Designing a nanobody against a DUF3303 domain-containing protein

The nanobody covers a largely helical surface of its target, a DUF3303 domain-containing protein. Aromatic and aliphatic side chains form the middle of this surface, with acidic residues on either side.

Target sequence: MSLMDALFYWLQMKWVSSAHPDDEAARETLLFFAQILSEDHGLTSFEVSSMDAGKVHVTYLKFDGSSRTVWFDREAVEQLNREMFGSPDNGNDDSDEAEEEETV

Starting nanobody: EVQLLESGGGEVQPGGSLRLSCAASGFDISNSIMSWYRQAPGKQREWVSVISKRGGTIYAESVKGRFTISRDNAKNTLYLQMSSLRAEDTAVYYCAKSVFSRDGSERYWGQGTLVTVKP

Here is the predicted structure of the unmutated complex.
Amino acid sequence: MSLMDALFYWLQMKWVSSAHPDDEAARETLLFFAQILSEDHGLTSFEVSSMDAGKVHVTYLKFDGSSRTVWFDREAVEQLNREMFGSPDNGNDDSDEAEEEETV
Amino acid sequence: EVQLLESGGGEVQPGGSLRLSCAASGFDISNSIMSWYRQAPGKQREWVSVISKRGGTIYAESVKGRFTISRDNAKNTLYLQMSSLRAEDTAVYYCAKSVFSRDGSERYWGQGTLVTVKP
Repeated sequence: MSLMDALFYWLQMKWVSSAHPDDEAARETLLFFAQILSEDHGLTSFEVSSMDAGKVHVTYLKFDGSSRTVWFDREAVEQLNREMFGSPDNGNDDSDEAEEEETV
Repeated sequence: EVQLLESGGGEVQPGGSLRLSCAASGFDISNSIMSWYRQAPGKQREWVSVISKRGGTIYAESVKGRFTISRDNAKNTLYLQMSSLRAEDTAVYYCAKSVFSRDGSERYWGQGTLVTVKP
């Protein structure tokens, strides 16, 4: 899993956990991706550095002291929360196979 | 003592299916975040899928739509149903338990089970 993919999953779970602060399982899944970022990708810090209606910027620091800022589409970051909590079934739904949305 | 024992690996044709199992002992999987990883020859171990305590599931993009993580709490067993297998899925597959505390985090690993997708 690439660093960009790991940052994206971490952001998605950050969104879910923020929207549902009493959900201990979501918080632990957020910590799970934080563990991947720190232990598998060697990040010493990673934070949302800015956010607007369209973008989420993440600044991260590696062990060697180098720092980078990357950005993700905000709609894509919000999508997991909608998939988990927008279904009429219980939030782990086998029948709603993810339509892989490619917007043109 | 935490123990994780993977099984169900083997050889399969491209497009085939396998179901991996991970028998857990020394803890209840219902109280833990559980995951699958894989390591192809000469590559770093990579995350495949995770299931939360509430049963929420997330997949690596490379396996989304083809693999399904699940568990049976009565059998204390984690599963990975793999379908539409490809040569790139050839790897040793590991289940893992993640533990989070105020001192940091730990991962407990099984010994792994080999999946070979023949060309």

Each chain is numbered sequentially, without an antibody numbering scheme. All structures and changes in binding described here are predictions, not measurements.

At the start, binder Trp47 lies against target Met1, Tyr9, Phe32, Phe33 and Ile36. Binder Lys53 and Arg54 face target Asp23, Glu24 and Glu28, while binder Arg107 faces target Glu39 and Asp40. Each candidate is made from the best design so far, the incumbent, and compared with it.

1. The first candidate carries I58F/R102G. In CDR2, Ile58 touches target Tyr9, Met13 and Phe33; in CDR3, Arg102 has no lasting contact. The pair is predicted to strengthen binding, and the candidate becomes the incumbent. Phe58 keeps the old partners and adds target Thr29 and Leu80, while Gly102 makes no steady contact. The ring plausibly fills this hydrophobic patch better, although neither change can be credited alone.

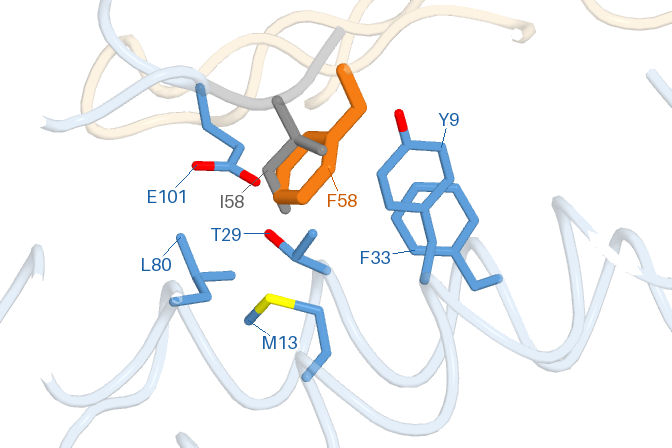
I58F, with the old side chain gray, the new one orange, and target residues including Tyr9, Met13, Thr29, Phe33 and Leu80 blue. Each close-up shows one of several predicted models, with close polar atoms joined by dashes; the description keeps to bonds found in a majority of the models.

2. R107A shortens the CDR3 arginine that rests on target Gln35 and forms salt bridges with Glu39 and Asp40. Carrying it, the nanobody is predicted to be a far weaker binder than the incumbent, which stays. The complex cannot be modelled reliably, so the lost charge pairing is only a likely explanation.

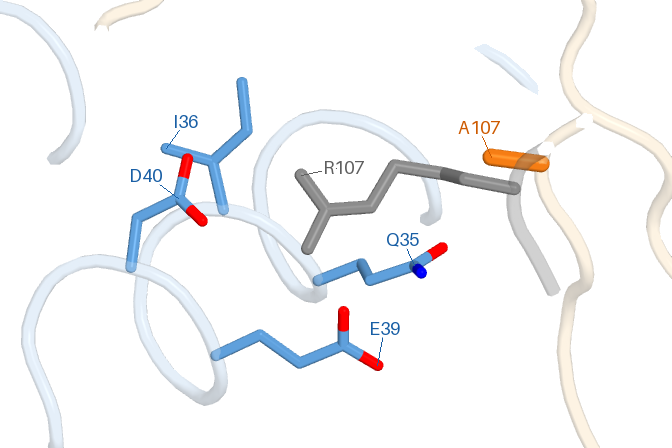
R107A beside target Gln35, Ile36, Glu39 and Asp40.

3. R107T puts a small polar residue in place of the same arginine, opposite target Gln35, Glu39 and Asp40. With this change, predicted affinity falls, and Arg107 is retained. Thr107 only grazes Gln35 and makes no salt bridge. Both replacements suggest that this acidic edge needs a long, positively charged partner.

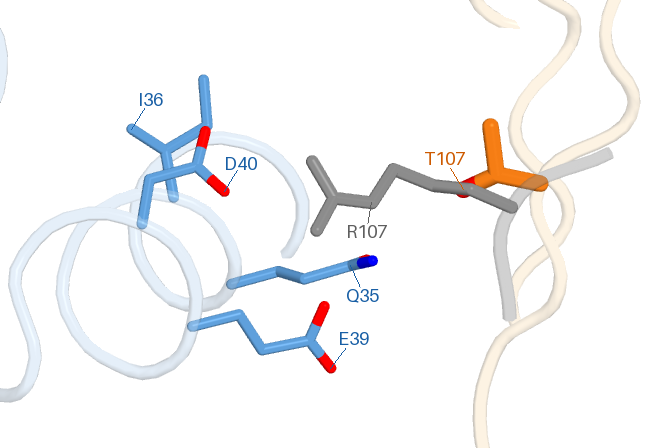
R107T beside target Gln35, Ile36, Glu39 and Asp40.

4. G56Y adds a side chain in CDR2, where Gly56 has no steady contact with the target. All told, the variant is expected to bind more strongly, and it becomes the incumbent. Tyr56 lies against target Met84, probably burying nonpolar surface that glycine cannot reach.

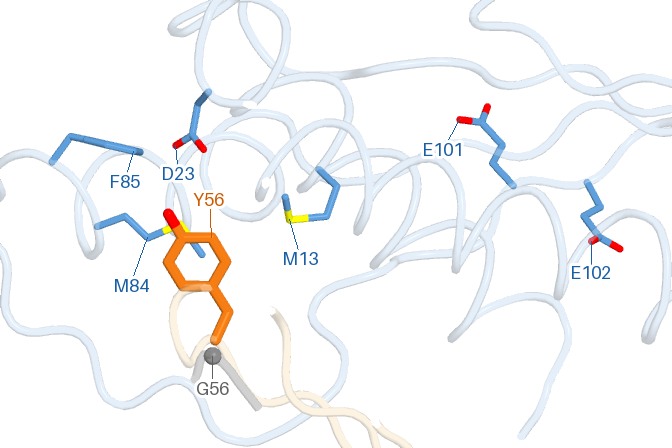
G56Y with target residues including Met13, Asp23, Met84 and Phe85.

5. S98V alters a CDR3 serine that lightly brushes target Phe32 and Gln35. Its computed effect on binding is strongly unfavorable, and the incumbent stands. No dependable bound structure emerges to show why. The branched valine may need more room than the site offers, or the serine hydroxyl may support the loop.

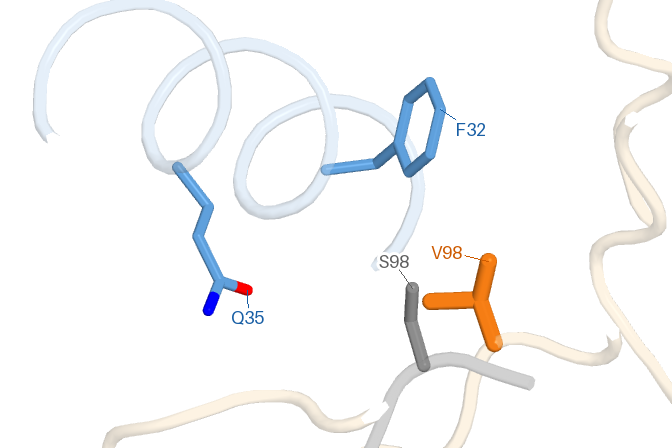
S98V beside target Phe32 and Gln35.

6. F58Y adds a hydroxyl to the binder ring that sits among target Tyr9, Met13, Thr29, Phe33 and Leu80. The change weakens predicted binding and is dropped. Tyr58 retains only Tyr9 and Phe33, suggesting that a polar tip fits poorly in this largely nonpolar patch.

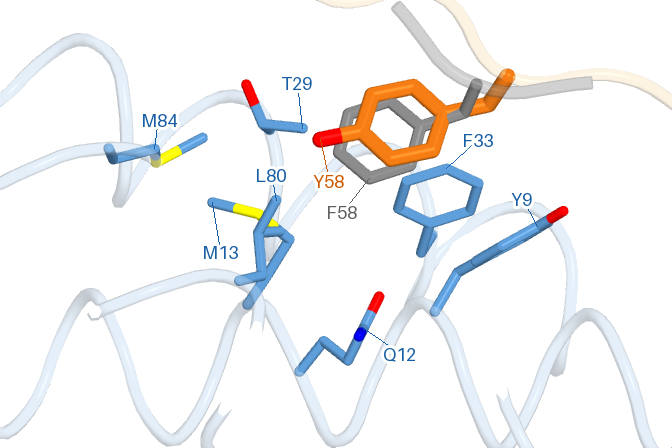
F58Y among target residues including Tyr9, Met13, Thr29, Phe33 and Leu80.

7. Y56R/S105P replaces Tyr56, which touches target Met84, and Ser105 of CDR3, which hydrogen-bonds to target Gln35. Carrying both, the nanobody is modelled as a weaker binder, so neither is kept. Arg56 contacts target Leu80 and Met84 and pairs with Glu83. Pro105 touches Gln35 without the hydrogen bond, and binder Phe100 loses its contact with Gln35. A new salt bridge thus need not bring a net gain, though this candidate cannot separate the two changes.

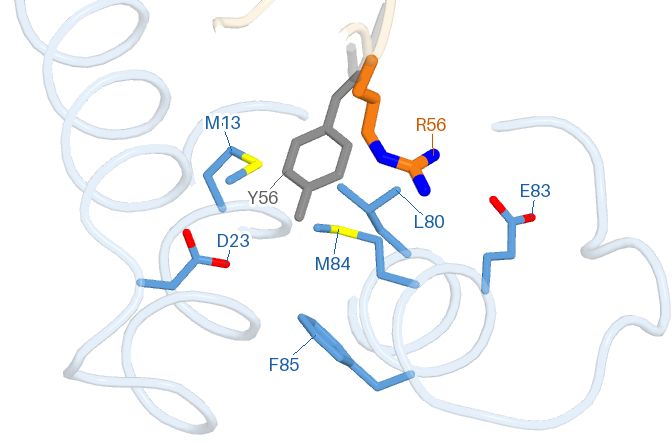
Y56R with target residues including Leu80, Glu83 and Met84.

8. Y56I exchanges the ring against target Met84 for a branched aliphatic group. With it, predicted affinity stays about where it was, and the incumbent keeps Tyr56. Ile56 also touches Met84, as binder Arg54 now does. Nonpolar contact appears to matter more here than aromatic character.

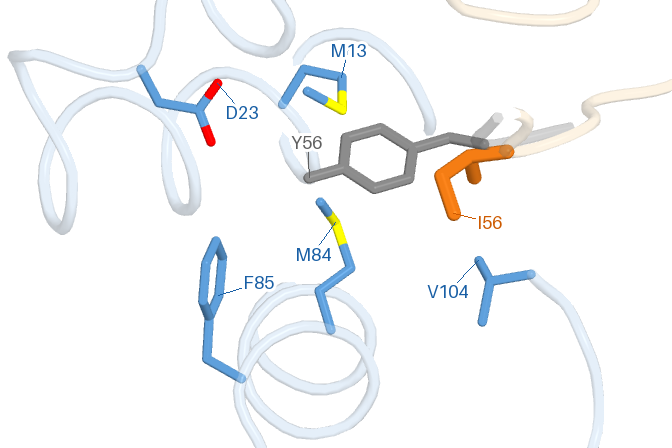
Y56I with target residues including Met13, Asp23, Met84 and Phe85.

9. S98F places a large ring where binder Ser98 only skims target Phe32 and Gln35. Overall, the variant is predicted to bind far more weakly and is set aside. Phe98 packs against both residues, but binder Phe100 loses them, and binder Tyr37 loses target Ile36. Taken with the valine result, this suggests that added bulk at position 98 disrupts the surrounding packing.

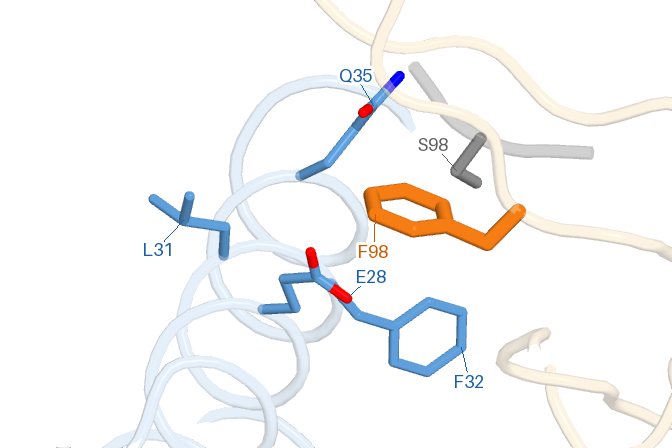
S98F beside target Glu28, Leu31, Phe32 and Gln35.

10. I33Y enlarges the CDR1 isoleucine that lies against target Glu28 and Phe32. The predicted effect is strongly unfavorable, so Ile33 remains. The nanobody cannot be placed on the target with confidence, leaving no contacts to interpret. Tyrosine may simply be too large to fit against this helix.

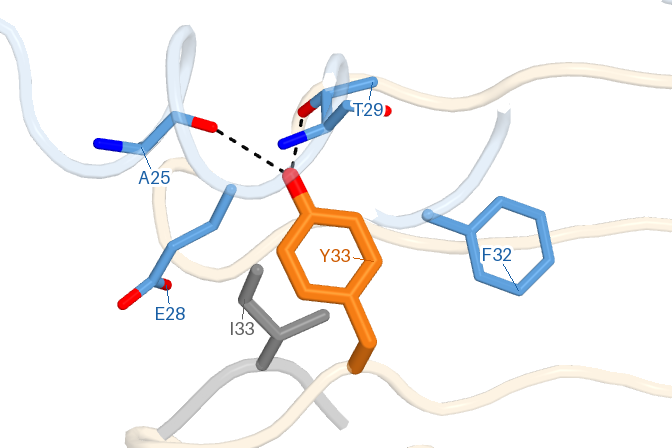
I33Y beside target Ala25, Glu28, Thr29 and Phe32.

11. S52N lengthens a CDR2 serine that scarcely reaches target Thr29. The change strengthens computed binding, and this candidate becomes the incumbent. Asn52 hydrogen-bonds to Thr29, probably because its amide spans a gap that serine cannot. Nearby, binder Ile33 regains contact with Thr29, and binder Lys53 gains a salt bridge to target Glu24 as its packing shifts there from Glu28.

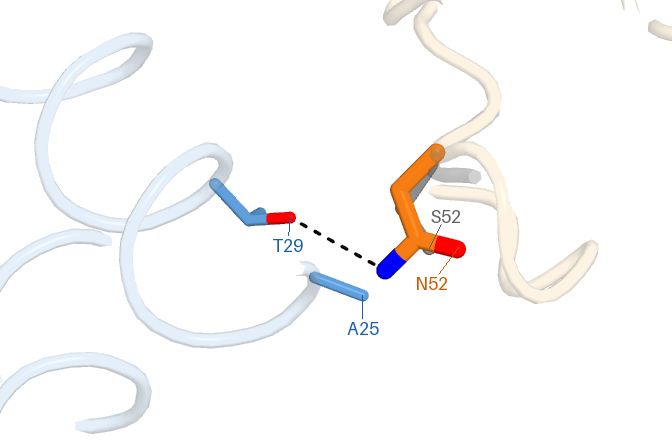
S52N beside target Ala25 and Thr29.

12. R54S removes the CDR2 arginine paired with target Asp23. Carrying it, the nanobody is expected to bind much like the incumbent, which stays. Ser54 makes only glancing contact with target Ala25. The lost salt bridge seems to contribute little, perhaps because water competes well for these charges.

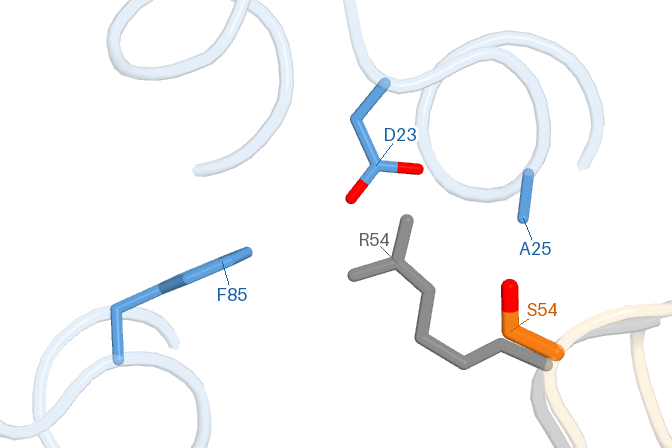
R54S beside target Asp23, Ala25 and Phe85.

13. K53H replaces the neighboring lysine, which touches target Glu24 and Ala25 and forms salt bridges with Glu24 and Glu28. With histidine, modelled affinity falls, and Lys53 is kept. His53 still touches Ala25 and hydrogen-bonds to Glu28, but the salt bridges disappear. A shorter, mostly neutral side chain probably complements these glutamates less well.

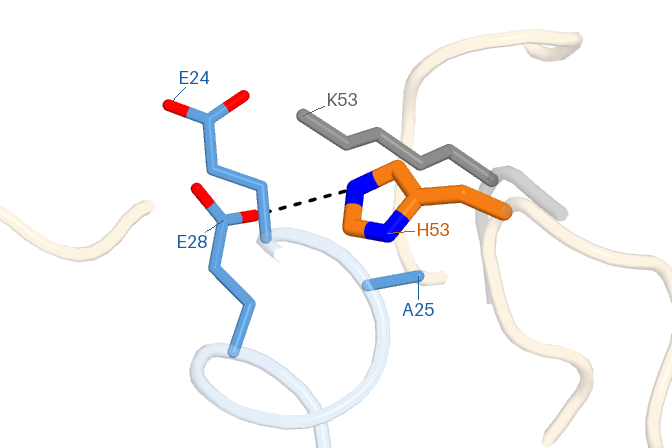
K53H beside target Glu24, Ala25 and Glu28.

14. N52R/Y59F changes Asn52, hydrogen-bonded to target Thr29, and Tyr59 of CDR2, whose backbone bonds to target Tyr9. All told, the variant is predicted to bind more weakly, and the incumbent stands. Both hydrogen bonds persist, and Arg52 adds contacts with target Ala25 and Met84, but binder Lys53 loses its hold on target Glu24. The bulky arginine may disturb its neighbor, although a cost from Y59F cannot be excluded.

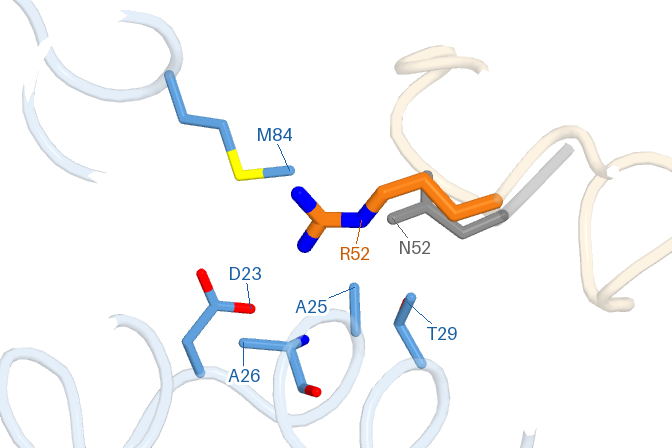
N52R with target residues including Ala25, Thr29 and Met84.

15. S105P, now alone, replaces the serine that hydrogen-bonds to target Gln35. Its computed effect is essentially null, and Ser105 stays. Pro105 rests against Gln35, perhaps offsetting the lost bond. This points to Y56R as the likelier liability in candidate 7, although the incumbent has since acquired Asn52.

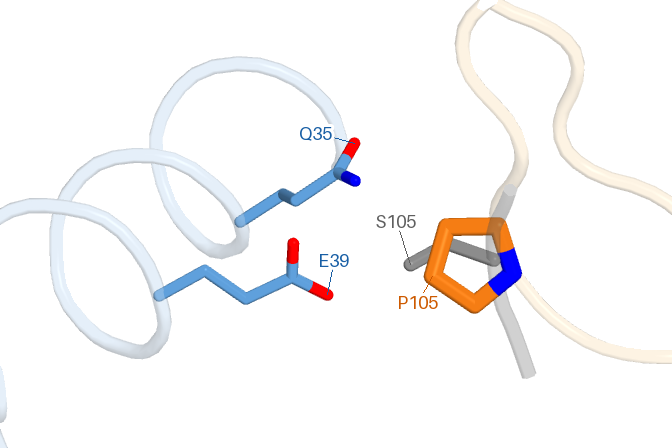
S105P beside target Gln35 and Glu39.

16. F100V shrinks the CDR3 residue that covers target Leu31, Phe32 and Gln35. The change leaves predicted binding about the same and is not adopted. Val100 keeps Leu31 and Phe32 and trades Gln35 for Glu28, so a smaller hydrophobic group appears sufficient.

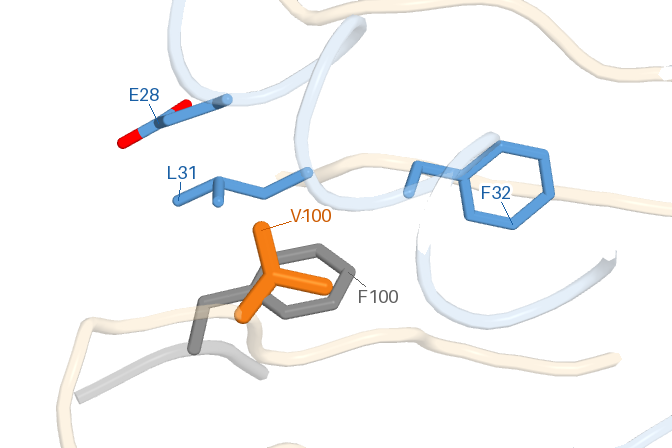
F100V beside target Glu28, Leu31 and Phe32, with the old binder superimposed on the new pose.

17. I33L moves the branch point of the CDR1 side chain that now touches target Thr29 and Phe32. Carrying it, the nanobody is predicted to bind about as well as the incumbent, which is retained. Leu33 keeps both contacts and adds target Glu28. Set against the tyrosine result, this suggests that the site tolerates a different shape at the same size.

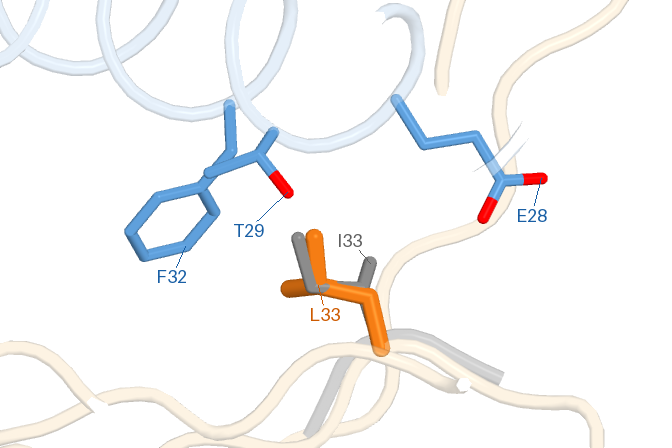
I33L beside target Glu28, Thr29 and Phe32.

The best design overall is candidate 11, which carries S52N/G56Y/I58F/R102G. It is predicted to bind far more strongly than the starting nanobody, and its interface is modelled with moderate confidence.

Final nanobody: EVQLLESGGGEVQPGGSLRLSCAASGFDISNSIMSWYRQAPGKQREWVSVINKRGYTFYAESVKGRFTISRDNAKNTLYLQMSSLRAEDTAVYYCAKSVFSGDGSERYWGQGTLVTVKP

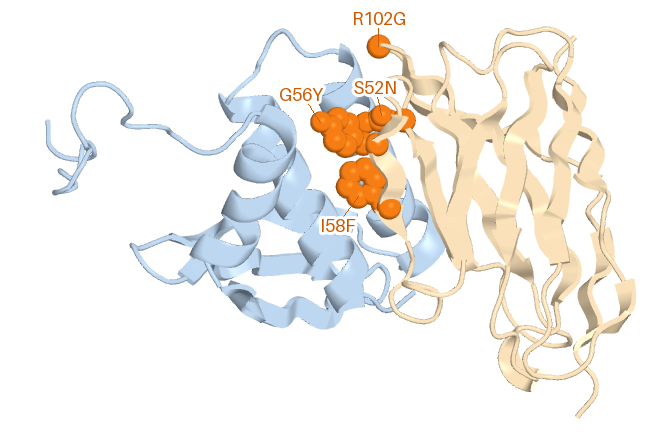
The final complex, with the target pale blue, the binder pale orange, and side chains that differ from the start shown as orange spheres.

The predictions favor a binder with a hydrophobic center and positive charges on its flanks. Binder Trp47, never varied, and Phe58 cover the patch around target Tyr9 and Phe33, while tyrosine or isoleucine at position 56 reaches target Met84. Binder Asn52 supplies a hydrogen bond to target Thr29. Long basic side chains are favored at position 53, facing target Glu24 and Glu28, and at 107, facing target Glu39 and Asp40. Position 33 suits a medium aliphatic residue and position 98 a small one such as serine, whereas 54, 100 and 105 accept the substitutes tried. The changes to avoid are loss of charge at 53 or 107, added bulk at 33 or 98, a ring hydroxyl at 58 and, less certainly, arginine at 52 or 56.